Designing a minibinder against an AraC/XylS-type helix-turn-helix protein

The surface covered by the binder in this run was mostly helical, mixing aliphatic and polar side chains with a neighbouring stretch rich in tyrosine. It belonged to an HTH AraC/XylS-type domain-containing protein from Formimonas warabiya, and the binder was a helical miniprotein of 87 residues.

Target sequence: MLNEQEPEVTAKIYPAQFGQLMKDENQDTGKVTMVNRVQAAVKFSNPSMRENIDQAMRFMEQNYPKDIKLGDVARQIYYSPCYFSRVFKELRGCSFRQYLTEIRMAQARRLLLHSDLHISEIAQRVGYHDVHYFINVFKQWEGCTPRGYRKTQRHRKI

Starting binder: SNMTLKDIRQFMLDTADQIAPYIDPKEIKELKKKIREKDLGEYTLKDLNKVVNIIRSLLQKLKNAKSQLDKEGIAQTIHNVLAIVAE

Co-folded model of the target and the binder:
Amino acid sequence: MLNEQEPEVTAKIYPAQFGQLMKDENQDTGKVTMVNRVQAAVKFSNPSMRENIDQAMRFMEQNYPKDIKLGDVARQIYYSPCYFSRVFKELRGCSFRQYLTEIRMAQARRLLLHSDLHISEIAQRVGYHDVHYFINVFKQWEGCTPRGYRKTQRHRKI
Amino acid sequence: SNMTLKDIRQFMLDTADQIAPYIDPKEIKELKKKIREKDLGEYTLKDLNKVVNIIRSLLQKLKNAKSQLDKEGIAQTIHNVLAIVAE
């Protein structure tokens, strides 16, 4: 596992772009200089606001089981937390947390229908450490418990 | 020269003031504190002047930006550049 301070955090949001950029910018000593970091910050912030938010969304879709914080994602695309939150909501019509929950609930529904996993295992797989909290969130989103969803949707045939 | 270091710090503080309308007031306050406290002598004048030129280019883009969201995006980039220098 890579160090999370500089290249790992950056690589988790834009892994191929940042990895290549860091190699190219640090050709003298194998070490990242202040100027190289400045140049990278400018280069990766040049994409349009839409492209930055799309990249953040793809990262969320690929990493939703992990404890993803809004501020960490914002910093990886060189936005302040406040700016990221506003732009995300403006472009997507929902908050960062609402979108993350949407992703997790979609995956929970899929696992409920297509696996025999216990509810606690599904909660863990979709990013919830507390199964009781997961059940409450799922109930708010679906109108029924995960167990009830599985039973009802599996019996809807014929 | 030493005059260049002092001028560079003042340029960075002035830049922070120019982007302040687009940045959370607490973040600007923390940034300016870090700029005042940073020992810029840790860097070469060549490297600092490269960054100054990058910031000047970004400030020109900020001036020419048409939408509030574009201005905020450019200001966020400038904030991050200043923060990297002041780390």

All structures and all shifts in binding described here were computed, and none was checked by experiment. Each mutant was made from the best design so far, the incumbent, and compared with it. Changes always refer to the binder. The first incumbent was the starting design, which the model could not place reliably on the target.

1. I54Y+N80A was predicted to be neutral. It put a large aromatic side chain on the binder's third helix and trimmed a polar amide on the fourth to a methyl group. Both changes offered more nonpolar surface, but the mutant had no more definite a position on the target than its parent. The starting design remained the incumbent.

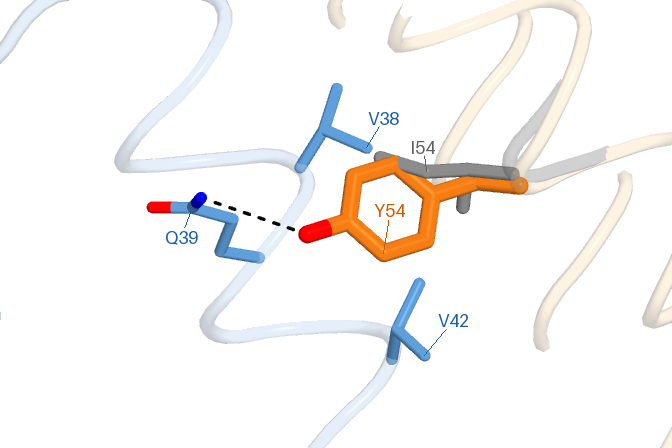
I54Y is shown near target V38, Q39 and V42, with the old side chain in gray, the new one in orange and target residues in blue. These views use one predicted model apiece and draw its polar contacts as dashes; the text follows the consensus of the predictions, so the two can differ.

2. R9K+Q76Y+E87Q left predicted affinity about where it was. The changes swapped one basic residue for another on the first helix, added a ring to the fourth and neutralized the last side chain of the binder. Neither parent nor mutant docked convincingly, so there were no contacts to compare, and the changes were dropped.

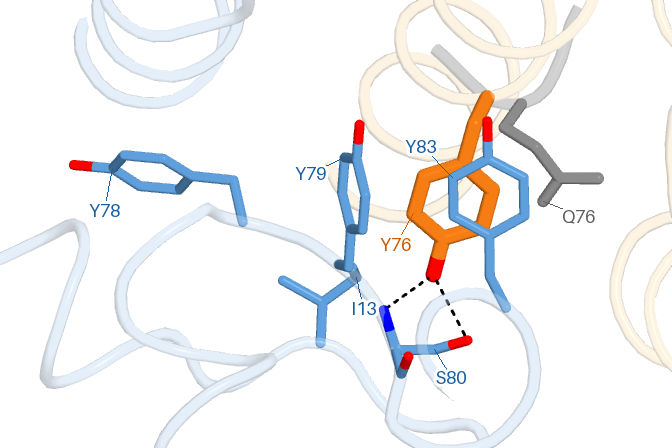
Q76Y is shown with target Y78, Y79, S80 and Y83.

3. With I54Y+T77V+N80A, the modelled interaction got stronger. A well-defined complex appeared, in which binder Y54 lay against target V38, Q39 and V42 and hydrogen-bonded to Q39. Binder V77 rested on target F44 and S45, and binder A80 on target Y78. Only T77V separated this mutant from the first, so it made the difference in this background, though it may have needed the other two changes. Valine has nearly the shape of threonine with a methyl in place of the hydroxyl, which probably spared the cost of burying a polar group. All three changes were carried forward.

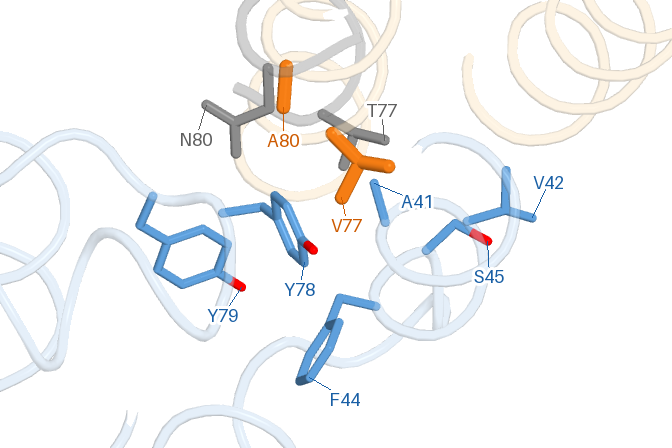
T77V and N80A are shown with target A41, V42, F44, S45, Y78 and Y79.

4. E27D+V81Y was predicted to be strongly deleterious. In the incumbent, E27 on the second helix had only grazed target S80, while V81 on the fourth had sat against target V38. The mutant lost its defined position. A tyrosine may have been too bulky for a space that suited valine, but the shortened acid could also have contributed. The incumbent stayed.

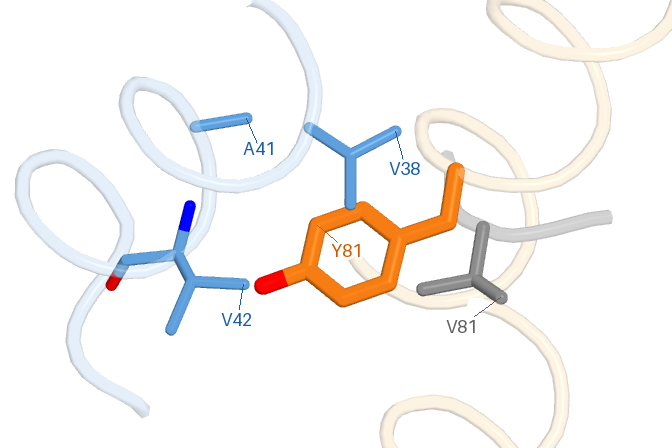
V81Y is shown beside target V38, A41 and V42.

5. Q76A+V77L made the binder much less likely to bind, by the model. Binder Q76 had lain against target Y79 and Y83 and hydrogen-bonded to the backbone of S80, a reach and a bond that alanine cannot supply. Leucine at binder position 77 kept the nonpolar character but put a longer, differently branched side chain where valine had met target F44 and S45. Either change could explain why no reliable complex formed, and neither was kept.

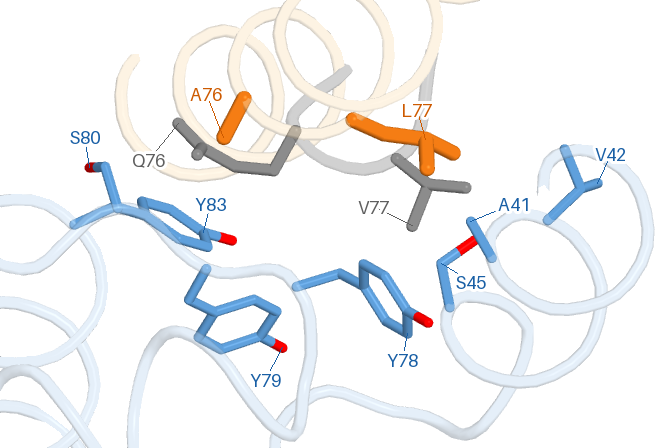
V77L and Q76A are shown with target A41, V42, S45, Y79, S80 and Y83.

6. For D70E+V77T, predicted affinity was lower. Binder D70, on the fourth helix, had made only glancing contact with target P47 and M49. V77T restored the hydroxyl at the position facing target F44 and S45, and the placement became uncertain again. Given the difference between mutants 1 and 3, the threonine was the likelier cause. The incumbent kept its valine.

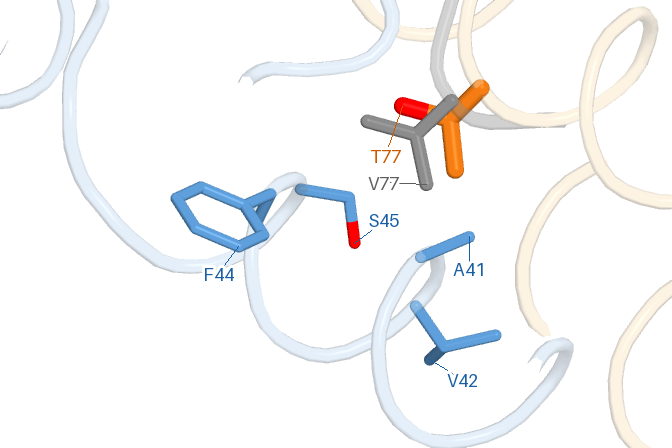
V77T is shown next to target A41, V42, F44 and S45.

7. Q76T+V85I+E87P was predicted to be harmful and was discarded. Threonine was probably too short to reproduce the hold of binder Q76 on target Y79, S80 and Y83. Isoleucine added bulk where binder V85 had touched target M34, and proline removed the charge with which binder E87 had formed a salt bridge to target R37. The model no longer settled on a complex, and the blame could not be divided among the three.

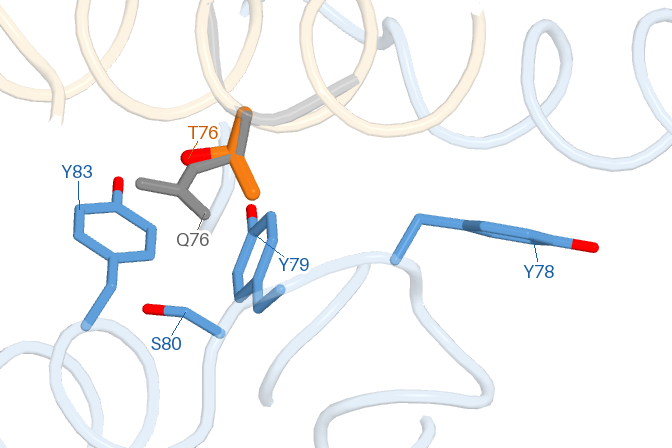
Q76T is shown in a superposition of the two designs, with target Y78, Y79, S80 and Y83.

8. A80S+I84L weakened the modelled interaction. Both were modest substitutions on the fourth helix, where binder A80 had faced target Y78 and binder I84 had leaned on target R37 and V38. Serine added a hydroxyl to a nonpolar contact, and leucine moved the branch point of the side chain without altering its size. No dependable docking survived, suggesting that at least one of these positions was sensitive to fine detail. The incumbent was retained.

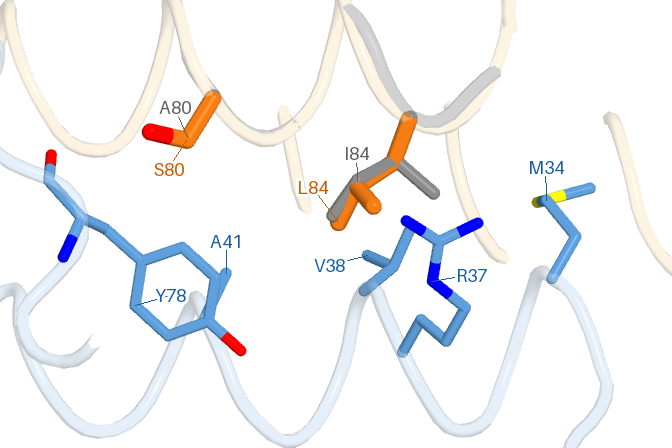
I84L and A80S are shown in a superposition of the two designs, with target M34, R37, V38 and Y78.

9. Y54F+L69Q+V81P was less likely to bind, by the model. Phenylalanine kept the ring at binder position 54 but lacked the hydroxyl available for bonding to target Q39. Glutamine made binder position 69 polar where leucine had lain against target M49 and E90. Proline replaced the valine facing target V38 and, having no backbone NH, may have distorted the fourth helix. With the docking now undefined, these effects could not be separated, and the mutant was set aside.

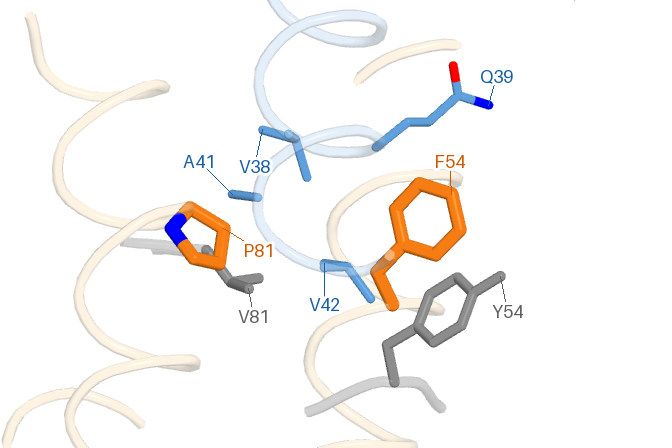
Y54F and V81P are shown with target V38, Q39, A41 and V42.

10. D7E+I23M was predicted to be beneficial and became the incumbent. Binder position 7 lay in the first helix and position 23 in a loop, and neither touched the target consistently before or after. The contacts therefore did not explain the gain. An effect on the binder's own fold was possible, since glutamate and methionine both favor helical conformations more than the residues they replaced.

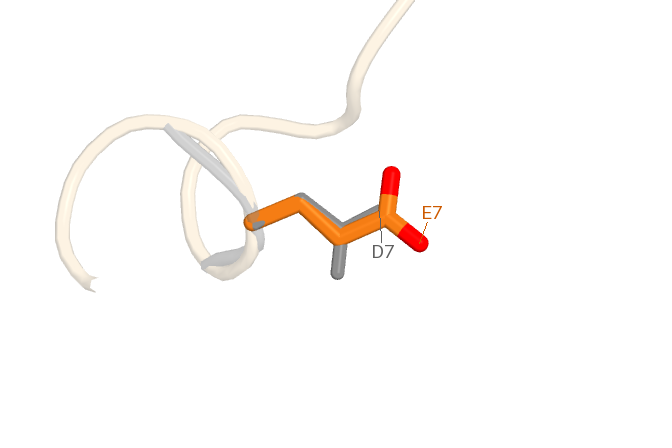
D7E is shown in a superposition of the two designs, with no target residue near enough to draw.

11. S57K+Q68K+D70E was predicted to be harmless but brought no advantage. The new lysines, on the third and fourth helices, made no lasting contact with the target, just like their predecessors. In this incumbent, binder D70 had rested on target P47 and hydrogen-bonded to the backbone of M49, whereas E70 merely brushed M49. That bond thus seemed dispensable, unless the lysines offset its loss. The incumbent did not change.

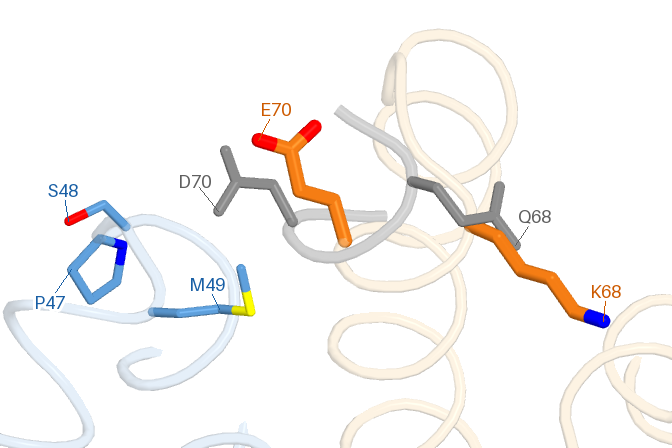
D70E and Q68K are shown with target P47, S48 and M49.

12. L69V+H79F raised predicted affinity. Binder L69 had pressed on target M49 and made a backbone hydrogen bond to Y83, while the smaller valine scarcely reached either. Binder H79 had had no persistent partner, but phenylalanine settled against target S80. Elsewhere, binder D24 met target C82, and binder E27 gained hydrogen bonds to target S80 and the backbone of C82. Binder G73 lost its backbone bond to target Y83, and binder V77 lost contact with target F44. The binder appeared to have traded these contacts for a closer hold around target S80 and C82, though neither change could be credited alone. Both were carried forward.

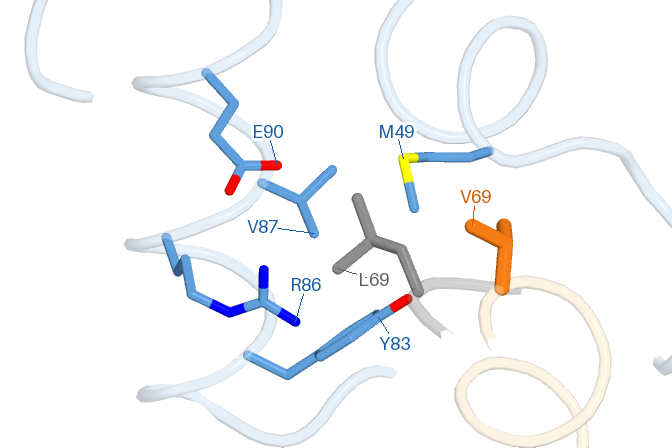
L69V is shown with target M49, Y83, R86, V87 and E90.

13. With E27R+E72K, the modelled interaction got far weaker. Binder E27 had been hydrogen-bonded to target S80 and the C82 backbone, at the start of a target helix, where exposed NH groups typically welcome a carboxylate. Binder E72, on the fourth helix, had lain on target Y83 and formed a salt bridge with R86. Arginine could not accept the same bonds, and lysine would have placed like charges together. The complex lost definition, and both reversals were rejected.

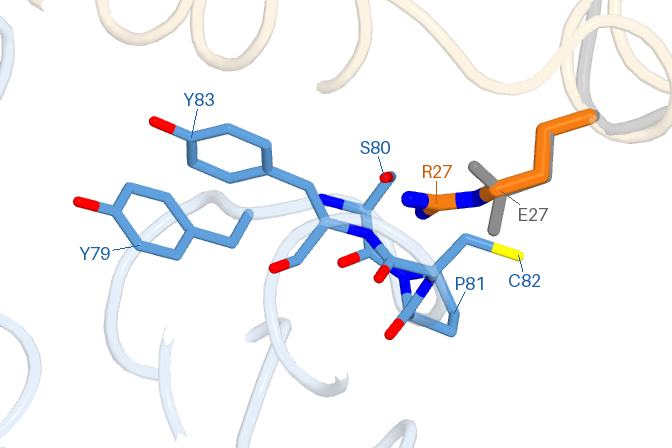
E27R is shown in a superposition of the two designs, with target S80, P81, C82 and Y83.

14. E27Q+E72T lowered predicted affinity sharply. Here the same two acids became uncharged. Glutamine kept the length of binder E27 and could in principle still hydrogen-bond near target S80 and C82, while threonine at binder position 72 gave up both reach and the salt bridge to target R86. Again no credible complex emerged, so the trouble in mutant 13 was probably more than added positive charge. At least one glutamate seemed to matter, and the incumbent kept both.

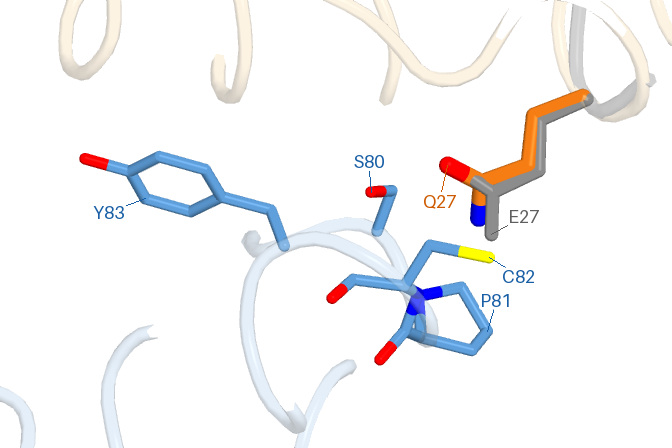
E27Q is shown in a superposition of the two designs, with target S80, P81, C82 and Y83.

15. Q76I+V77M was predicted to be very harmful. Binder Q76 had by now been bonding to both the side chain and the backbone of target S80 while lying against Y79 and Y83, and isoleucine had no polar group to offer. Methionine was longer and more flexible than binder V77, which had fitted against target A41 and S45. As in mutant 5, losing the amide while enlarging its neighbour left the binder without a clear position. Neither change was adopted.

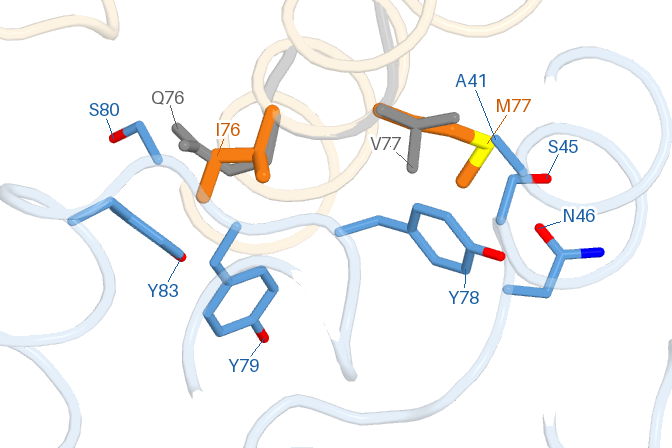
Q76I and V77M are shown in a superposition of the two designs, with target A41, S45, Y79, S80 and Y83.

16. R36K+D70E made the binder much more likely to bind, by the model, and it took over as incumbent. Binder position 36, on the second helix, had no sustained contact with the target in either design, and at this stage neither did position 70. The only contact to change was the hydrogen bond from binder Y54 to target Q39, which disappeared. The contacts thus offered no explanation for so large a gain. D70E had also been present in mutants 6 and 11 without a predicted benefit, but its companions and background differed, so R36K could not be given sole credit.

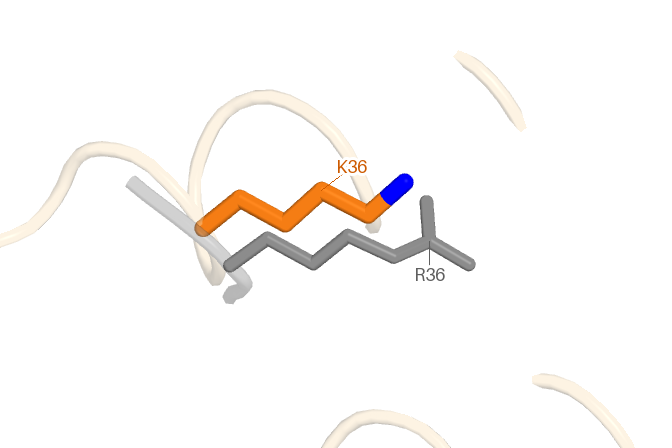
R36K is shown, with no target residue close enough to appear.

17. E27V+Y43M+L58S was predicted to be severely deleterious. The binder shifted on the target, and valine at position 27 lay against target A11 and Y14 instead of bonding to S80 and C82. Binder D24 and F79 also lost their contacts with target C82 and S80. Binder M43, in a loop, touched target M34 as the tyrosine had. On the third helix, binder L58 had barely reached target V42, and its serine replacement hydrogen-bonded to target S45. Further new contacts, from binder K61, V69 and E70 to target S45, Y83 and P47 respectively, did not compensate. Loss of the carboxylate was a plausible cause, though it was not isolated, and the incumbent stood.

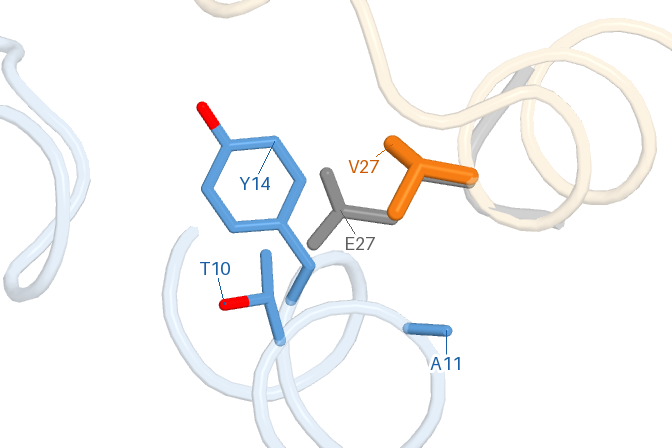
E27V is shown in a superposition of the two designs, with target T10, A11 and Y14.

The best design overall was mutant 16, which carried D7E+I23M+R36K+I54Y+L69V+D70E+T77V+H79F+N80A. It formed a well-defined modelled complex and was predicted to be far more likely to bind than the starting design.

Final binder: SNMTLKEIRQFMLDTADQIAPYMDPKEIKELKKKIKEKDLGEYTLKDLNKVVNYIRSLLQKLKNAKSQVEKEGIAQVIFAVLAIVAE

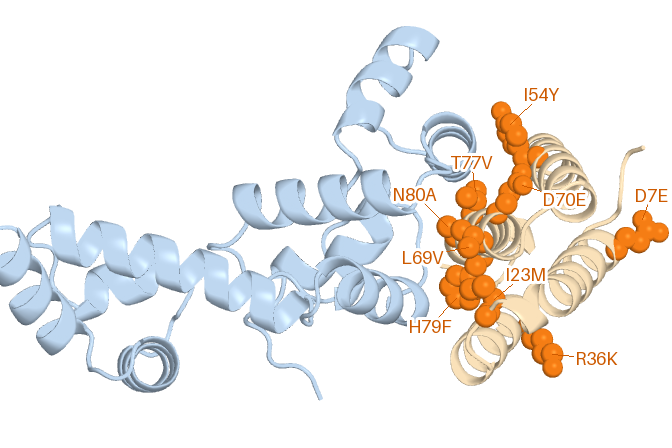
The whole final complex is shown with the target in pale blue, the binder in pale orange and the side chains that differ from the start as orange spheres.

The predictions favored a binder that covered the target helix bearing M34, V35, V38 and V42 with closely fitting, mostly nonpolar side chains. Binder Y43, V51, V81, I84 and V85 gathered around target M34 and V38, with binder D47 against V35. Binder Y54 lay over target V38, Q39 and V42, where its packing persisted and its hydrogen bond appeared optional. Compact nonpolar residues suited binder position 80, an alanine against target Y78, and position 77, a valine against target S45. Valine over threonine at 77 was the only preference isolated by a direct comparison.

Around target S80, C82 and Y83, the predictions favored polar groups with enough reach: a glutamate at binder position 27 and a glutamine at 76 for hydrogen bonding, flanked by binder D24, E72 and F79. At the binder's end, E87 supplied a negative charge for target K12 and R37.

The changes to avoid, by the model, were replacing binder E27, E72 or Q76 in the docked designs, enlarging V77 or V81, putting a hydroxyl at 77 or 80, and introducing proline into the fourth helix. Most of these warnings came from combined changes, so they were less certain for any one position.